Side-chain replacements in an antibody against a bacterial ester cyclase

Our target was a bacterial ester cyclase. The site was mostly loop, with neighbouring strand and helix residues, and the binder was an antibody Fv. All effects on binding were estimated from computed structures, and neither was tested by experiment.

The target sequence: MKSNKEIVIDYSKAVWGDRNLSVIDQLVAQDAKIHSPFNTVQGSETMRGIVEKWLAAFPDLAITWEEFIAEGSRVVSRWSAIGTHLGGFFDTKPTYREVRYSGVTIYHLEKGKIVDYRALVDMHAILSQLEEYDSIESALES

The starting antibody: VH: QITLKESGPTLVKPTQTLTLTCTFSGFSISTPGIHYSWIRQPPGKALEWLALIFSDDNKVNNPSLKSRLTVTKDTSKNQVVLTMTNMDPVDTATYYCARIDPEGNFDYWGQGTLVTVSS VL: DIQMTQSPSSLSTSVGDRVTITCRASQGIRDWLAWYQQKPGKAPKLLIYEGSTLQSGVASRFSGSGSGTDFTFTISSLQPEDVATYFCQQQKTLPPTFGQGTKLEIK

In silico complex, binder last:
Amino acid sequence: MKSNKEIVIDYSKAVWGDRNLSVIDQLVAQDAKIHSPFNTVQGSETMRGIVEKWLAAFPDLAITWEEFIAEGSRVVSRWSAIGTHLGGFFDTKPTYREVRYSGVTIYHLEKGKIVDYRALVDMHAILSQLEEYDSIESALES
Amino acid sequence: QITLKESGPTLVKPTQTLTLTCTFSGFSISTPGIHYSWIRQPPGKALEWLALIFSDDNKVNNPSLKSRLTVTKDTSKNQVVLTMTNMDPVDTATYYCARIDPEGNFDYWGQGTLVTVSS
Amino acid sequence: DIQMTQSPSSLSTSVGDRVTITCRASQGIRDWLAWYQQKPGKAPKLLIYEGSTLQSGVASRFSGSGSGTDFTFTISSLQPEDVATYFCQQQKTLPPTFGQGTKLEIK
């Protein structure tokens, strides 16, 4: 029988590492509350939509799982990420810039399913890295 | 004064491997944050993106051609190289290289080279 | 993939005329669209990006407008040096996709 921590580790690696989004339907409750920088939404189908938006913007997204902390029905993952801005991200067209950022995700599990998911992402790091250059010619000339 | 020039064979037989070289002048391809792309245009058709190589040598290929394409950089020669395997007459096109600026725009292109694939 | 449909395929008009070329995306691309000019035997030149922003060094007679799926490229007063093929490119997603082009000629 998998612990809550093991369930979240397996979910994280399957969805974000292997791009196996079918795991969302298996491990995220139909009425789960999902908190993301994109929106607060509900259900596994909308969790899939949020994952797809991140991967559309950063198709090569690579996440390093720094630690997992579990207590009772809660699991916390602290992670870092690197990706390349190859798709639209909020109001910014693809800039082809690499971004490095980090975050924390808090999971609430009931009966082995995720019922609440809250991603706290360092959005300032992403957005400031996407806004740093005027042009390569300006950077080269300075 | 930034210029890009494509070079390589103009005639290739079916099943052969095509190698094209893009040579940069007035700009170093080792510059951080700048990326490079190959694009082709079949006769009478729209431009088709082939591949992208990043300043750090990571690569993205068009999924429809993924297994056939290899893009590399030779910084000592200031060149970006496309290799495309198993050529077919449908691959007849004018091939372009282009630079991608930090805003995501294809800001400099080569003039293109026509590659004909026929037996 | 996002399909780009450009019209007309060719256009013949007089020096001083207003030229209008359109480009339609198969799905919404916000204003993330670029326009290029290519003269025969020459490299393509970026004129406009993000729908309406002129690239540095591009003459003010060139303009772009539109958002969502429908985009317009305009030359306010055609000059002899504007004879070229013009094409659009969506900037929203990989693969970047292009219109088939509009060949512009002077009568």

Numbering ran sequentially along each chain, without an antibody numbering scheme.

1. We began with heavy-chain phenylalanine 106 to methionine. The phenylalanine only grazed target Tyr96. Scoring this replacement suggested poorer binding, so Phe106 stayed. The variant could not be placed reliably on the target; perhaps the ring had supported its own loop.

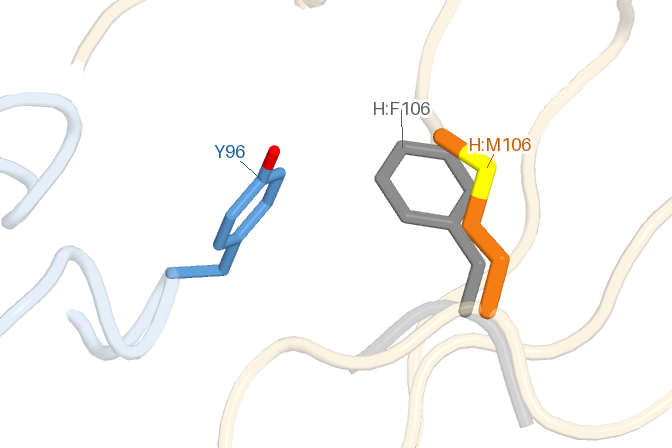
Heavy-chain phenylalanine 106 to methionine beside target Tyr96, with the old side chain gray, the new one orange and target residues blue. The close-ups each come from a single predicted structure, whose polar contacts are dashed; only those that persist from model to model count as bonds in the text.

2. Next came light-chain arginine 30 to histidine. The arginine made a salt bridge with target Asp91 and a hydrogen bond to the backbone of target Phe90. Versus the best design so far, the variant was predicted to bind about equally well, and Arg30 stayed. Histidine only brushed Asp91, which suggested that those polar bonds brought little net benefit.

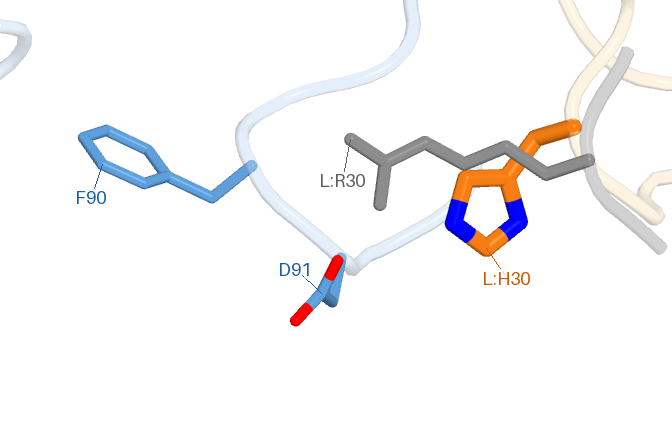
Light-chain arginine 30 to histidine, with target Phe90 and Asp91.

3. Heavy-chain proline 102 to leucine changed a residue resting against target Tyr133. In the predictions, this neither helped nor hurt binding, so proline remained. Leucine kept that packing and added a hydrogen bond from its backbone to target Arg97. Losing proline's rigidity may have offset the new bond.

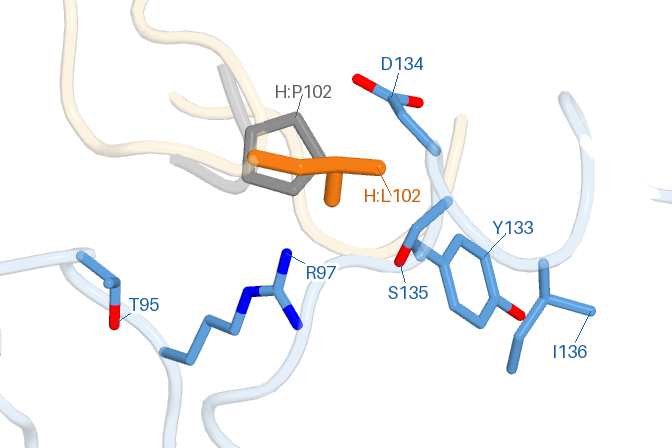
Heavy-chain proline 102 to leucine, with target residues including Arg97 and Tyr133.

4. Light-chain arginine 30 to tyrosine revisited the side chain bonded to target Phe90 and Asp91. Affinity was estimated to be lower than that of the best design so far, and the replacement was dropped. No dependable binding arrangement emerged. Since histidine had given up the same bonds without evident cost, tyrosine's larger ring was the likelier problem.

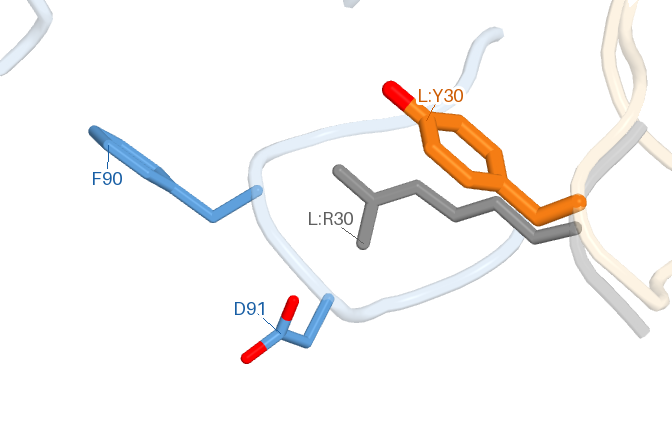
Light-chain arginine 30 to tyrosine, with target Phe90 and Asp91.

5. Heavy-chain valine 60 to glutamate altered a residue just within reach of target Leu86. The prediction was that it weakened binding, so valine stayed. The variant's placement was uncertain, but a negative charge may have been unwelcome near the target's nonpolar Leu86 and acidic Asp60.

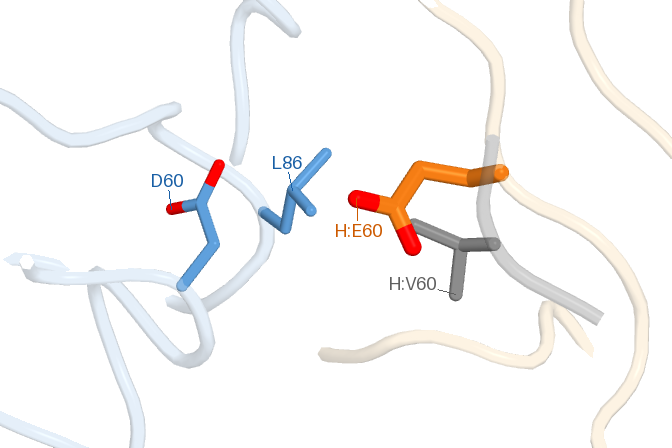
Heavy-chain valine 60 to glutamate, with target Asp60 and Leu86.

6. This step paired heavy-chain tyrosine 108 to aspartate with light-chain leucine 94 to lysine. The tyrosine had no consistent target contact, while the leucine lay against target Leu86 and Tyr96. Here's what the pair did: it sharply lowered computed affinity, and neither replacement was kept. The complex could not be modelled confidently. Putting charge on a hydrophobic patch may have been costly, as may losing the tyrosine's support within the antibody.

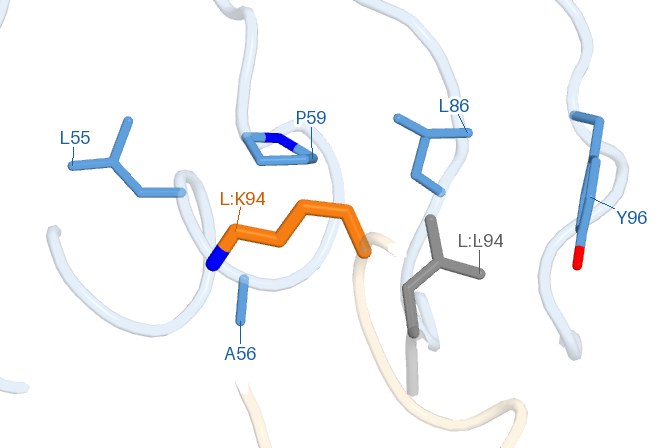
Light-chain leucine 94 to lysine, with target residues including Leu86 and Tyr96.

7. Heavy-chain asparagine 58 to lysine came with heavy-chain valine 60 to phenylalanine. The asparagine made no lasting contact, and the valine grazed target Leu86. Scoring suggested far better binding, and this became the best design so far. Lys58 formed a salt bridge with target Glu98 and a hydrogen bond to target Thr84, while Phe60 covered target Asp60, Thr84 and Leu86. Complementary charge and fuller packing probably contributed, though their shares could not be separated. The antibody also shifted: heavy-chain Asp56 no longer sat near the like charge of Glu98, and light-chain Arg30 settled against target Asp91. Target Tyr96 lost its backbone hydrogen bond from heavy-chain His35 and its packing with light-chain Leu94.

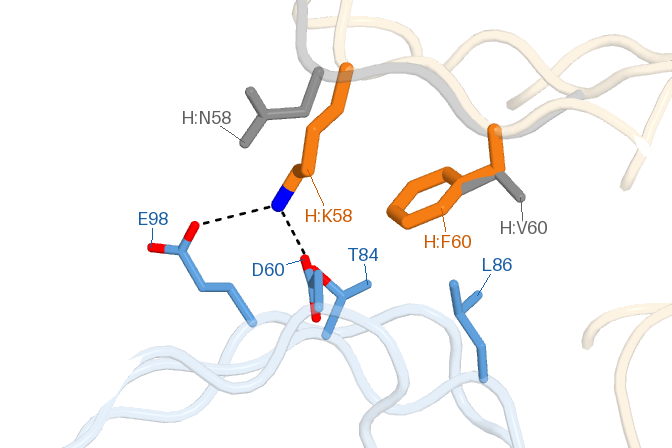
Heavy-chain asparagine 58 to lysine and valine 60 to phenylalanine, with target Asp60, Thr84, Leu86 and Glu98.

8. On that background came light-chain arginine 30 to lysine. The arginine bonded to the backbone of target Phe90 and met target Asp91 through packing and a salt bridge. Versus the best design so far, modelled binding was about equal, so arginine stayed. Lysine kept only the salt bridge, again suggesting that the backbone bond was dispensable.

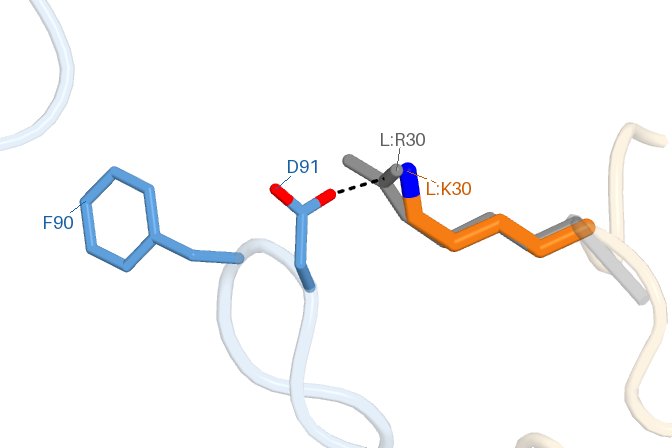
Light-chain arginine 30 to lysine, with target Phe90 and Asp91.

9. Heavy-chain glycine 33 to valine accompanied heavy-chain histidine 35 to tyrosine. The glycine's backbone hydrogen-bonded to target Tyr133, and the histidine leaned on target Tyr96. The pair greatly hurt predicted binding and was set aside. Valine traded the hydrogen bond for packing on Tyr133, while tyrosine packed against Tyr96 and bonded to its backbone. Heavy-chain Lys58 gained a salt bridge with target Asp60, but heavy-chain Phe54 lost its packing with target Leu86. The contacts alone did not explain so large a drop; the added bulk may have strained the loop.

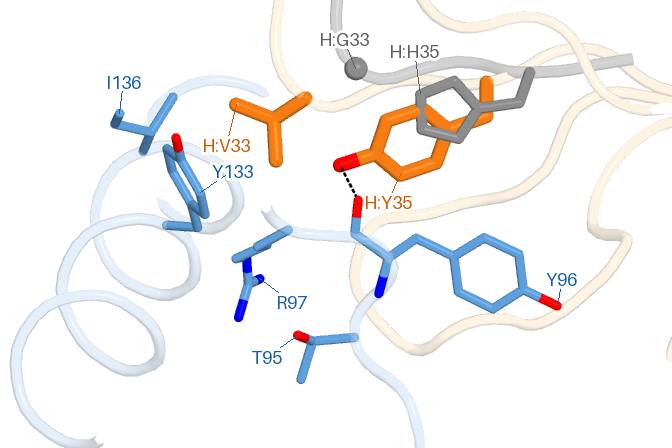
Heavy-chain glycine 33 to valine and histidine 35 to tyrosine, with target residues including Tyr96 and Tyr133.

10. Light-chain proline 96 to lysine changed a residue with no persistent target contact. Affinity was estimated to be higher than that of the best design so far, and the replacement was carried forward. Lysine hydrogen-bonded to target Tyr96, although heavy-chain Lys58 lost its bond to target Thr84. The long side chain probably helped by bringing a hydrogen-bond donor where proline offered none.

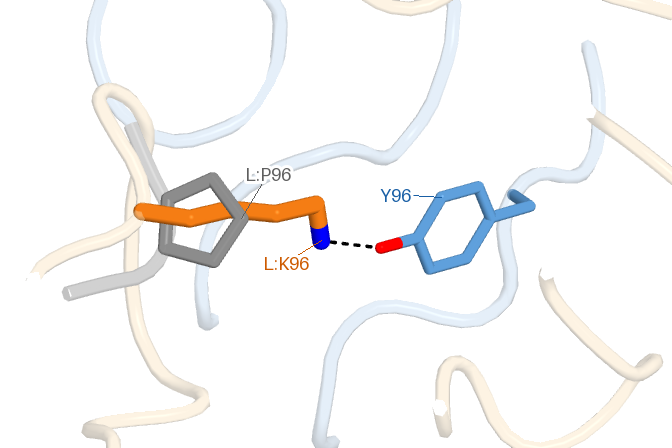
Light-chain proline 96 to lysine, with target Tyr96.

11. Heavy-chain phenylalanine 60 to valine was combined with light-chain tryptophan 32 to serine. The phenylalanine touched target Asp60 and Leu86, and the tryptophan lay across target Gly88, Asp91, Thr92 and Lys93. The expectation from modelling was much weaker binding, so both rings stayed. No reliable placement was found, but shrinking both side chains probably removed substantial packing.

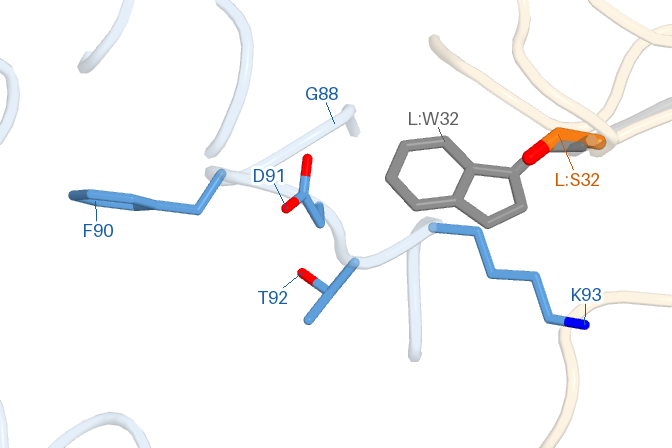
Light-chain tryptophan 32 to serine, with target Gly88, Phe90, Asp91, Thr92 and Lys93.

12. Heavy-chain phenylalanine 60 to histidine came with heavy-chain proline 102 to histidine. The phenylalanine rested on target Asp60 and Leu86, and the proline now met target Glu137. Together they lowered computed affinity steeply, and neither was retained. His60 kept the same partners, His102 had no steady contact, and heavy-chain Lys58 regained its bond to target Thr84. A more polar ring against Leu86, the lost proline contact, or both could have been responsible.

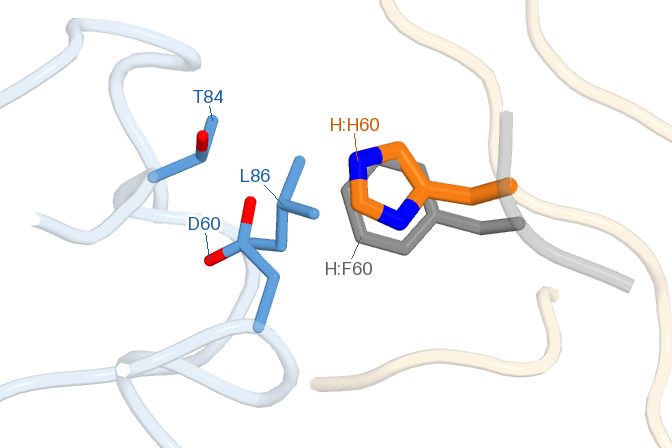
Heavy-chain phenylalanine 60 to histidine, with target Asp60, Thr84 and Leu86.

13. Light-chain tryptophan 32 to glycine was paired with light-chain threonine 93 to arginine. The tryptophan covered the target loop between Gly88 and Lys93, while the threonine skimmed target Leu86 and Gly87. Scoring suggested far poorer binding, and the pair was dropped. The binding arrangement was unresolved. Losing the broad ring was a plausible cause, though arginine might also have crowded the loop.

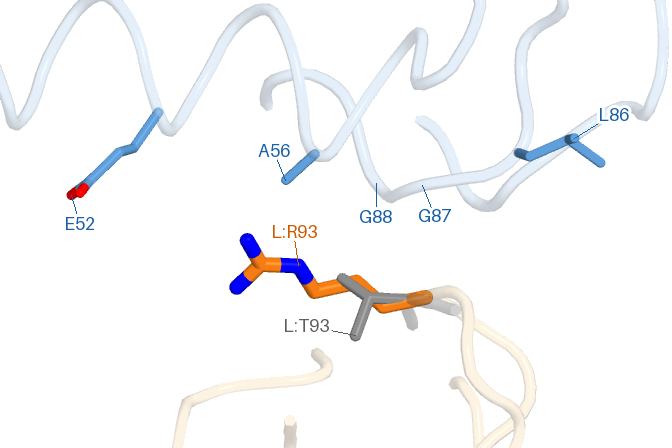
Light-chain threonine 93 to arginine, laid onto the earlier design's pose, with target residues including Leu86 and Gly87.

14. Heavy-chain phenylalanine 54 to valine accompanied light-chain tryptophan 32 to asparagine. The phenylalanine contacted target Thr84, Leu86 and Tyr96, and the tryptophan covered the same target loop. Versus the best design so far, the variant was predicted to bind far worse and was not kept. Valine scarcely reached Tyr96, and asparagine only brushed target Lys93. Light-chain Arg30 lost its bond to target Phe90, heavy-chain Asp56 approached the like charge of target Glu98, and heavy-chain Lys58 gained a salt bridge with target Asp60. That bridge apparently could not make up for the lost aromatic packing.

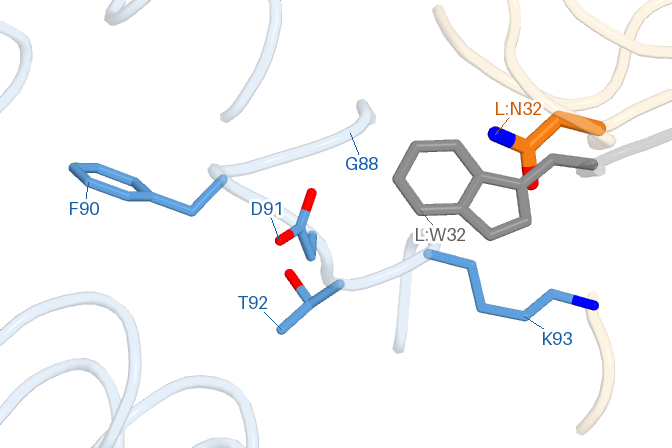
Light-chain tryptophan 32 to asparagine, with target Gly88, Phe90, Asp91, Thr92 and Lys93.

The best design overall came from step 10 and carried heavy-chain Lys58 and Phe60 with light-chain Lys96. It was predicted to bind far better than the start, with a confidently modelled interface.

Its sequence: VH: QITLKESGPTLVKPTQTLTLTCTFSGFSISTPGIHYSWIRQPPGKALEWLALIFSDDKKFNNPSLKSRLTVTKDTSKNQVVLTMTNMDPVDTATYYCARIDPEGNFDYWGQGTLVTVSS VL: DIQMTQSPSSLSTSVGDRVTITCRASQGIRDWLAWYQQKPGKAPKLLIYEGSTLQSGVASRFSGSGSGTDFTFTISSLQPEDVATYFCQQQKTLPKTFGQGTKLEIK

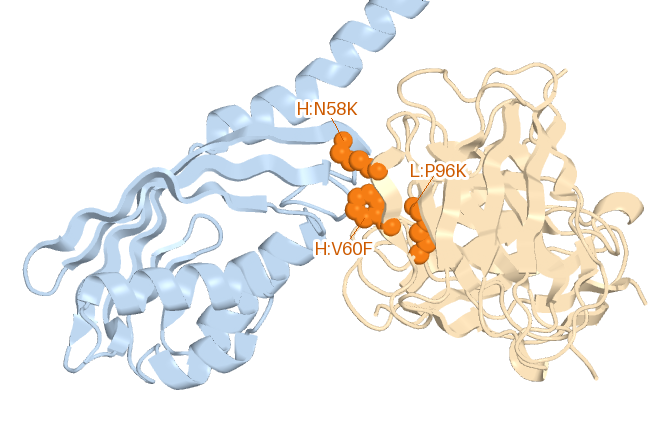
The whole final complex, with the target pale blue, the binder pale orange and side chains differing from the start as orange spheres.

So what did this target want? The predictions favored broad aromatic side chains: heavy-chain Phe54 and Phe60 around target Leu86, and light-chain Trp32 across the target loop from Gly88 to Lys93, though that evidence came from paired replacements. Around them, the favored design matched charges, with heavy-chain Lys58 at target Glu98 and light-chain Glu50 at target Lys93. Target Tyr96 was best served by a long hydrogen-bond donor at light-chain 96, alongside packing from heavy-chain His35 and Ile100.

Light-chain 30 tolerated histidine or lysine, and heavy-chain 102 tolerated leucine. The predictions disfavored tyrosine at light-chain 30, methionine at heavy-chain 106 and glutamate at heavy-chain 60. They weighed most heavily against pairs that enlarged heavy-chain 33 and 35, put charges at light-chain 94 and heavy-chain 108, or exchanged the interface's aromatic rings for smaller or more polar side chains.